The target was the ribosomal processing cysteine protease Prp from a Lachnospiraceae bacterium.

Target sequence: MISVKIYKTEDGKINGFQCLGHAGFAESGEDIVCAAVSMLVINTINSLEKFLPDDSFTVTTDEESGLIECVFDKKPSEKAGLLLDSMLLGLKSVEENYHGKYLKLVSK

Starting nanobody, numbered sequentially rather than by an antibody scheme: QVQLVESGGGLVQAGGSLRLSCAASGFDVSNYRVAWYRQAPGKEREWVAAIYGDDGEKKYADSVKGRFTISRDNAKNTVYLQMNSLKPEDTAVYYCYVRVLQSYWGQGTQVTVSA

Computed backbone of the complex, before any changes:
Amino acid sequence: MISVKIYKTEDGKINGFQCLGHAGFAESGEDIVCAAVSMLVINTINSLEKFLPDDSFTVTTDEESGLIECVFDKKPSEKAGLLLDSMLLGLKSVEENYHGKYLKLVSK
Amino acid sequence: QVQLVESGGGLVQAGGSLRLSCAASGFDVSNYRVAWYRQAPGKEREWVAAIYGDDGEKKYADSVKGRFTISRDNAKNTVYLQMNSLKPEDTAVYYCYVRVLQSYWGQGTQVTVSA
Repeated sequence: MISVKIYKTEDGKINGFQCLGHAGFAESGEDIVCAAVSMLVINTINSLEKFLPDDSFTVTTDEESGLIECVFDKKPSEKAGLLLDSMLLGLKSVEENYHGKYLKLVSK
Repeated sequence: QVQLVESGGGLVQAGGSLRLSCAASGFDVSNYRVAWYRQAPGKEREWVAAIYGDDGEKKYADSVKGRFTISRDNAKNTVYLQMNSLKPEDTAVYYCYVRVLQSYWGQGTQVTVSA
């Protein structure tokens, strides 16, 4: 099971996220979901760095727990917010397509 | 294993120049975005400049364009920040940054620009 927690400021804007869990080797559906979640998360981080260098954030990983955490150092720009919303849209589609079996989205 | 070691900071008069160095190990600077950030006392850390992966594209914050130049020496695995026409507003701790799976920050080097 992969869980994704979305961090929000008081005004409801996304300012980070935590991706936690490993797909494991047990089921083929889990491998596909792990790849999809990884690409959505990694592409979003790469896009932030390439296109929006003024936005600053820190990424922390832990391989044993399958942790990828991204926390913005200051309030994200509106364009950064759009990229984060796009990532969330994709993650919601994955969660729905697999009926929440392999991925769960949680608000914080 | 990823390590970043900044050097070259110091005290300089306004209008002067400094060159910062970021010696990298555990990755090839030619394959990753390597960036400089700075943080003045009481302020948020801000991006200054970046040099991108294998294409060598360079980007600068508006506040330093035309005064600062980022470069790299792939043989020495080192990234440089040439700072010209320094202003008191450039006073900060300067950090080198890379993301190789996770974020890595150097320890920082102090730059102080006196009036």

None of these binders was made or assayed, and all structures and effects on binding are computed predictions.

Round 1 introduced E57Q and S103L into the starting design, which served as the template. Binder E57 in CDR2 had formed a salt bridge with target K50, while S103 in CDR3 lay against target T58 and V59, hydrogen-bonding to the V59 backbone. The change was predicted to hurt binding. No reliable complex emerged, perhaps because glutamine lacks the charge and leucine the hydroxyl.

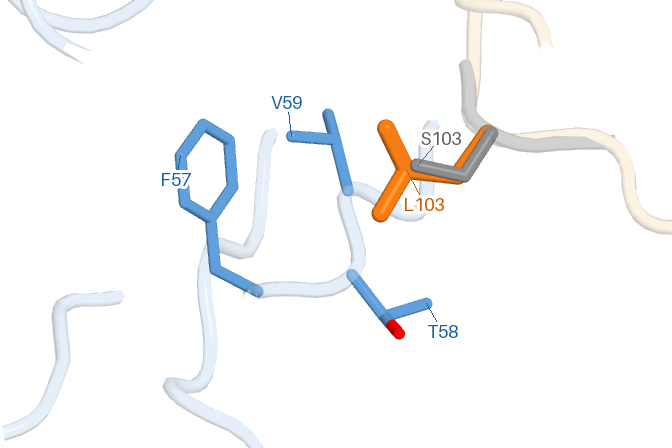
S103L overlaid on the template's pose near target F57, T58 and V59, with the old side chain gray, the new one orange and target residues blue. Only one of the repeated predictions is pictured each time, with dashes for its possible hydrogen bonds; the description keeps to bonds found in a majority of the models.

Round 2 paired R33Y with S103I. R33 in CDR1 had only grazed target E49 and P53, and S103 adjoined the target strand at V59. With these swaps in the template, predicted binding declined. The nanobody could not be placed with confidence; a branched, nonpolar side chain may fit poorly beside that backbone.

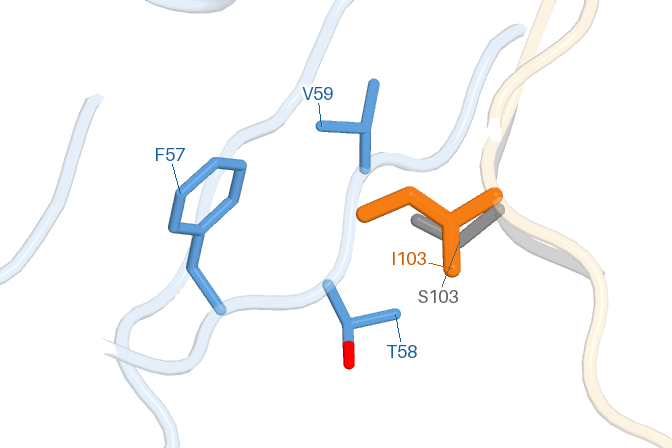
S103I on the template's pose, with target F57, T58 and V59.

Round 3 combined R33G and R99Y. Unlike the peripheral R33, R99 in CDR3 had rested on target I45, E49 and V59, with a hydrogen bond to N46 and a salt bridge to E49. The pair seemed highly unfavorable to predicted binding. The pose became uncertain, plausibly because tyrosine cannot supply arginine's charge.

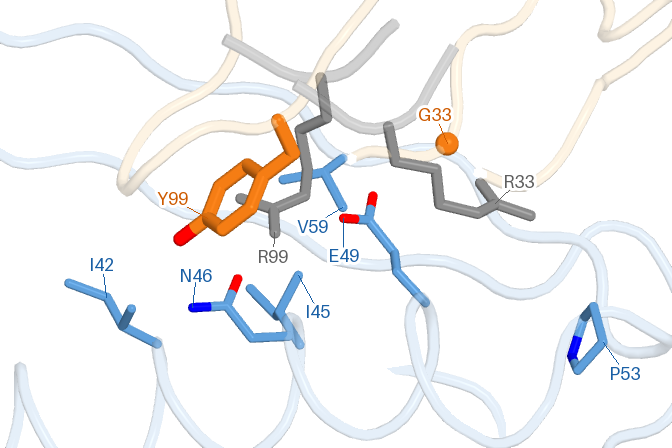
R99Y and R33G among target I45, N46, E49, P53 and V59.

Round 4 made E57D and R99K, keeping the charges that paired with target K50 and E49, respectively. The modelled complex was much weaker and had no dependable geometry. Charge alone apparently did not suffice: aspartate has less reach than glutamate, and lysine lacks arginine's flat, hydrogen-bonding guanidinium group.

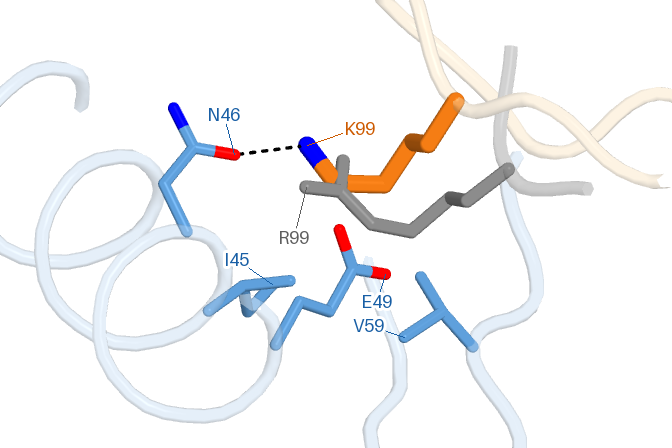
R99K beside target I45, N46, E49 and V59.

Round 5 tried Y52S and R99S. Y52 in CDR2 had hydrogen-bonded to the backbone of target E49 and leaned on K50, while R99 engaged the E49 side chain. The change hurt computed binding. No clear pose was found, and serines were probably too short to reach this helix.

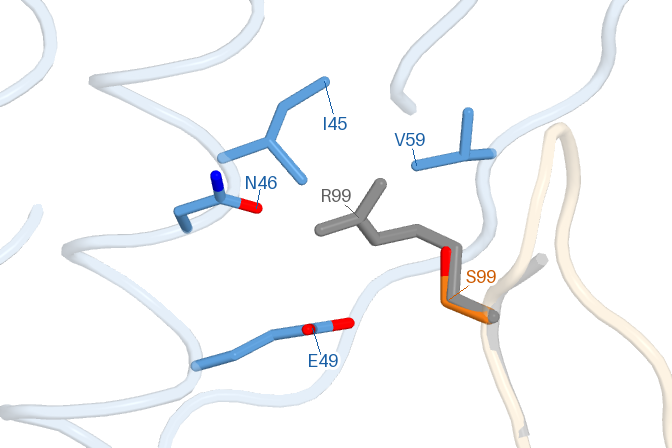
R99S on the template's pose, facing target I45, N46, E49 and V59.

Round 6 brought R99W and Q102S. R99 had spanned the target's helix and strand, and Q102 in CDR3 had touched target T60 and T61, hydrogen-bonding to the T61 backbone. Once these entered the template, predicted binding fell sharply. The placement was unreliable; tryptophan's bulk likely could not replace arginine's polar bonds.

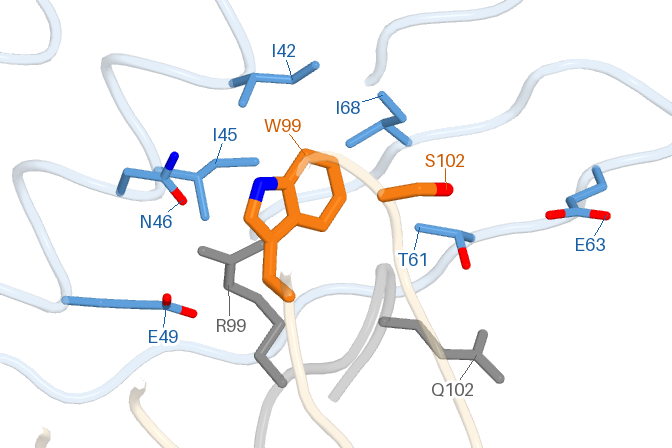
R99W and Q102S near target I45, N46, E49, T61 and E63.

Round 7 joined R99M to S103Q, altering binder residues that both touched target V59. The combination appeared very unfavorable to modelled binding. It yielded no trustworthy complex. Methionine is long and flexible like arginine but uncharged, and glutamine may have crowded the strand.

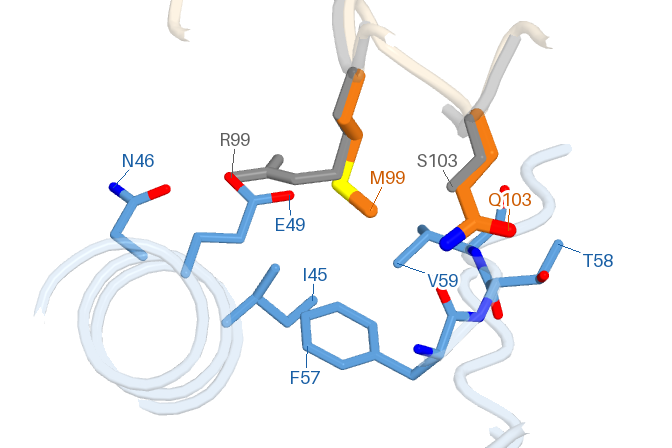
R99M and S103Q on the template's pose, by target N46, E49, T58 and V59.

Round 8 introduced Y97R and Q102E. Y97 in CDR3 had hydrogen-bonded to target E49, and Q102 to the T61 backbone. The predicted complex was about as tight as before, so the template stayed. The nanobody adopted another pose, with R97 brushing target T61 and E102 making no lasting contact. These contacts did not explain the tie.

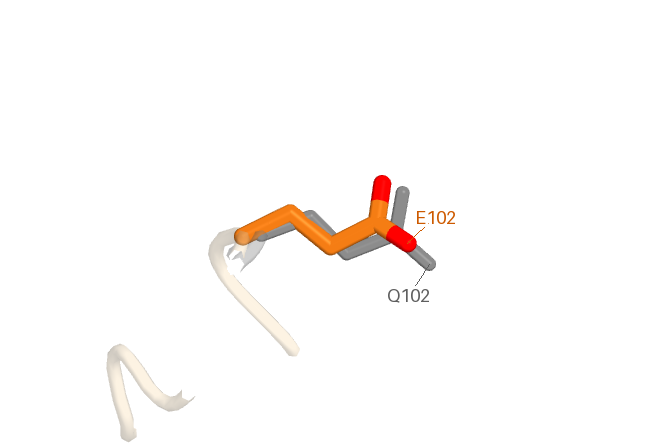
Q102E with the old binder overlaid on the new pose, and no target residue near enough to draw.

Round 9 tried Y52V and L101W. Y52 had contacted target E49 and K50, whereas L101 in CDR3 only skimmed V59 and T61. The change was roughly neutral for predicted binding and was not kept. In a different pose, V52 met target E49 and W101 met M39. New packing may have offset the missing tyrosine, but that said little about the original arrangement.

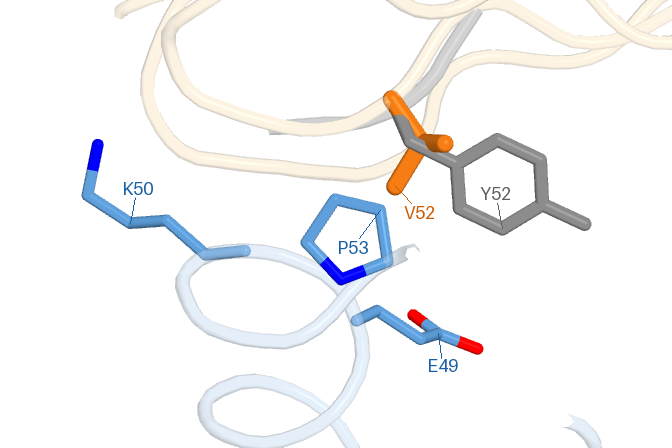
Y52V near target E49, K50 and P53, with the old binder overlaid on the new pose.

Round 10 made Y52G and R99V, at binder positions that had held target E49 by its backbone and side chain. With both in the template, computed binding dropped steeply. No convincing pose remained, presumably because neither replacement offered a polar side chain to the helix.

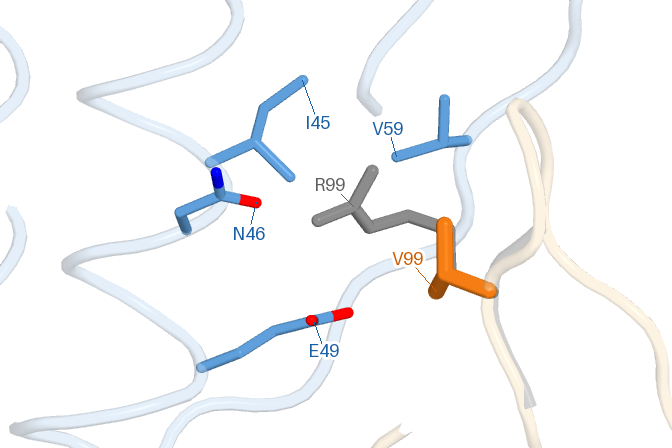
R99V on the template's pose, opposite target I45, N46, E49 and V59.

Round 11 combined L101P and Q102S. L101 had made only glancing contact with target V59 and T61, and Q102 had lain over T60 and T61. The pair seemed favorable to predicted binding and became the new template. P101 rested on target T61, while S102 hydrogen-bonded to both its backbone and its side chain. Proline may have steadied the loop, though neither swap was tested alone. Binder Y97 lost its hydrogen bond to target E49, suggesting that bond was dispensable.

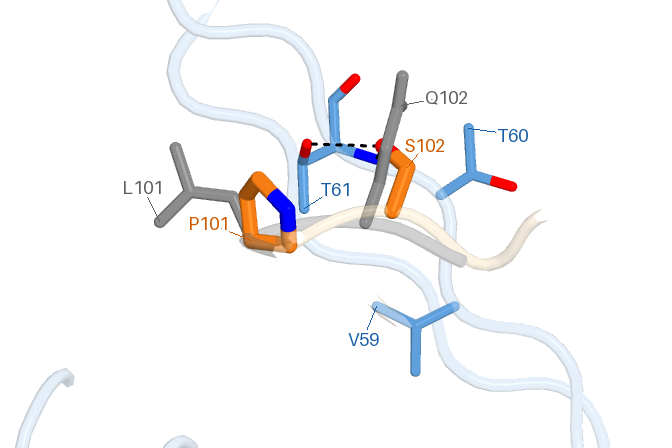
Q102S and L101P alongside target V59, T60 and T61.

Round 12 introduced S102F and S103T, replacing the serines bonded to target T61 and V59, respectively. The modelled complex was far weaker. The pose shifted: F102 lay on target T61, D62 and E63, and T103 hydrogen-bonded to T61 instead of V59. Binder Y37, E44 and W47 lost their respective contacts with target S56, K74 and D54. Although binder R33 gained a salt bridge to target E49, binder E44 came near the like-charged target D73. The added bulk probably displaced CDR3 along the strand, at the framework's expense.

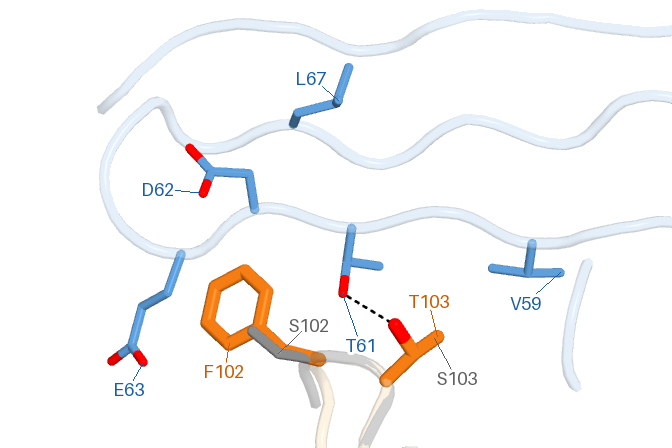
S103T and S102F by target V59, T61, D62 and E63, with the old binder overlaid on the new pose.

Round 13 paired K59R with R99D. Binder K59 in CDR2 had hydrogen-bonded to the backbone of target K50, and R99 still bridged to E49. The change was predicted to hurt binding severely. The pose was unresolved. Aspartate would likely repel target E49, and the effect of K59R could not be separated out.

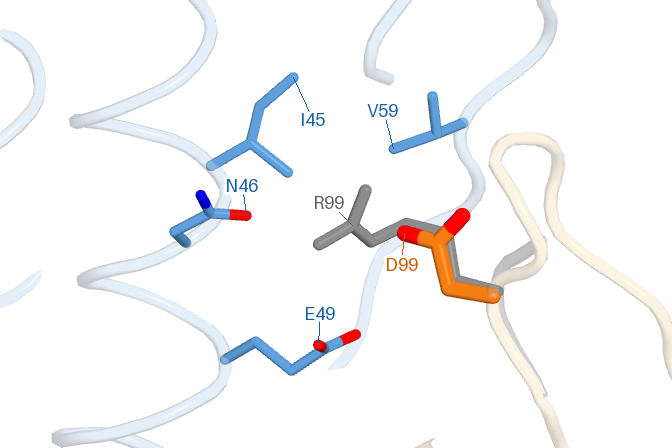
R99D on the template's pose, near target I45, N46, E49 and V59.

Round 14 tried R33Y and S102Y. R33 now rested against target E49, and S102 was bonded to T61. When these were added to the template, predicted binding declined greatly. No credible placement emerged. As with phenylalanine, a ring at 102 may have been too bulky, though R33Y could also have contributed.

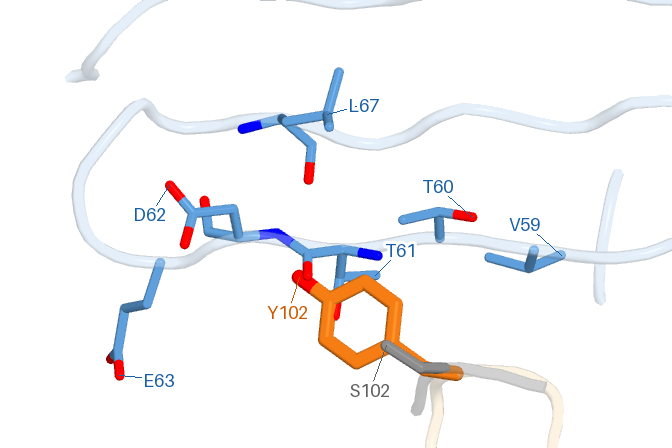
S102Y on the template's pose, among target T60, T61, D62 and E63.

Round 15 made R99N and P101L. R99 had bonded to target N46 and E49, and P101 had sat on T61. The pair appeared strongly unfavorable to computed binding, and the pose was indeterminate. Since leucine at 101 had been compatible with the starting complex, the short, neutral N99 was the likelier cause.

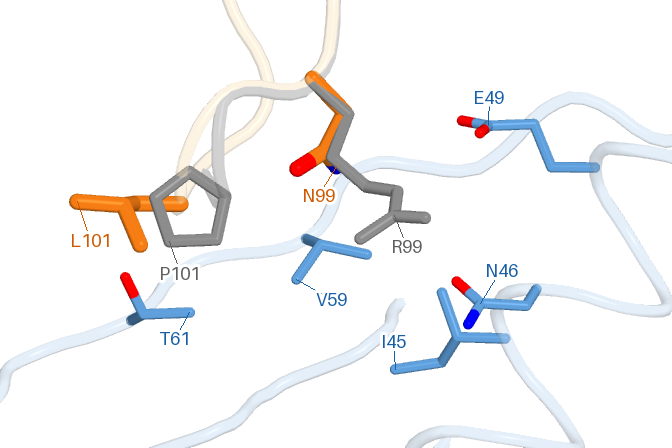
R99N and P101L on the template's pose, with target N46, E49, V59 and T61.

Round 16 introduced Y97S and P101R. Y97 by now only brushed target E49 and F57, while P101 contacted T61. The predicted complex was tighter, and this variant became the template. S97 made no persistent contact, but R101 lay against target E63 and formed a salt bridge with it. Further bridges appeared from binder R45 to target D73 and from binder D55 to target K50. Reaching the acidic E63 plausibly helped, although the smaller S97 may also have let the interface settle.

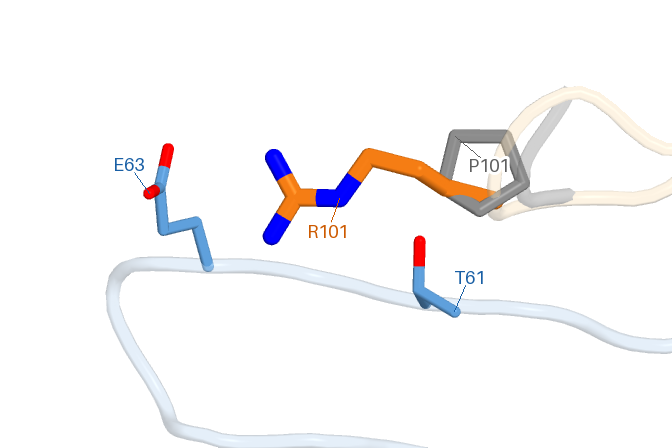
P101R beside target T61 and E63.

Round 17 combined D28A and S102Q. D28 in CDR1 had no regular target contact, and S102 hydrogen-bonded to target T61. The change was about neutral for predicted binding, and the template was retained. A28 also stayed clear of the target, while Q102 touched T60 and T61 and kept the bond to the T61 backbone. Either polar residue seemed able to serve at 102.

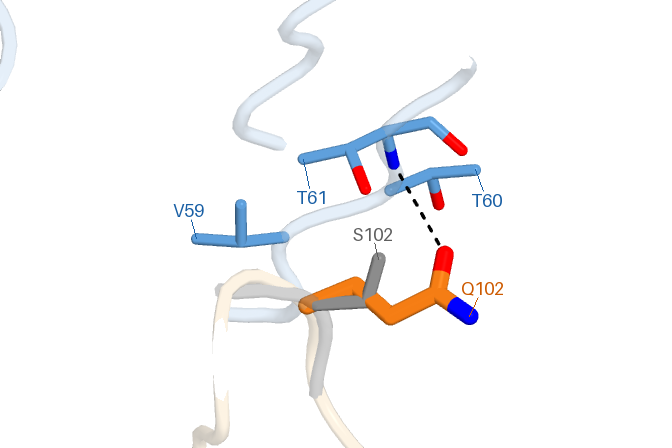
S102Q next to target V59, T60 and T61.

Round 18 brought R33N and Y52R. R33 had leaned on target E49, and Y52 had bonded to its backbone while lying against K50. With these in the template, modelled binding fell markedly. No well-defined complex was obtained. Arginine at 52 may have been repelled by target K50, and asparagine at 33 may have fallen short of E49.

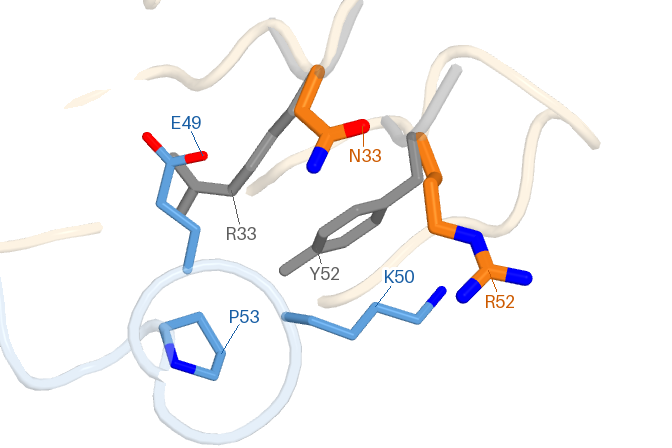
Y52R and R33N on the template's pose, near target E49, K50 and P53.

The best design came from round 16 and differed from the start by Y97S, L101R and Q102S. It had a confidently modelled interface and was predicted to bind far better.

Final sequence: QVQLVESGGGLVQAGGSLRLSCAASGFDVSNYRVAWYRQAPGKEREWVAAIYGDDGEKKYADSVKGRFTISRDNAKNTVYLQMNSLKPEDTAVYYCSVRVRSSYWGQGTQVTVSA

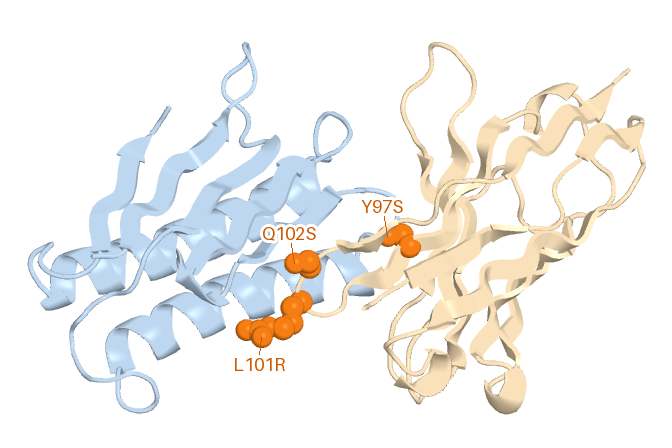
The whole final complex, with the target pale blue, the binder pale orange and the side chains that differ from the start as orange spheres.

Overall, the predictions favored a binder that gripped both the target's I45–K50 helical stretch and its T58–T61 strand. Arginine at binder position 99 appeared central, covering target I45 and V59 while bonding to N46 and E49. Every variant that replaced it, even with lysine, fared worse, though each carried a second swap. Along the strand, the models preferred serine at 103 against target V59, serine or glutamine at 102 for T61, and arginine at 101 to reach E63. Position 97 did not need its tyrosine.

Around target K50, the favored arrangement kept the binder's acidic D55 and E57, the Y52 ring and the K59 backbone contact, with R33 against target E49. Binder framework residues Y37, W47, E44 and R45 added support on target loops at S56, P53–D54, K74 and D73, respectively. The paired swaps argued against aromatic rings at 102, larger side chains at 103, losing arginine at 33 or 99, and changes that weakened the charge pairing around target E49 and K50.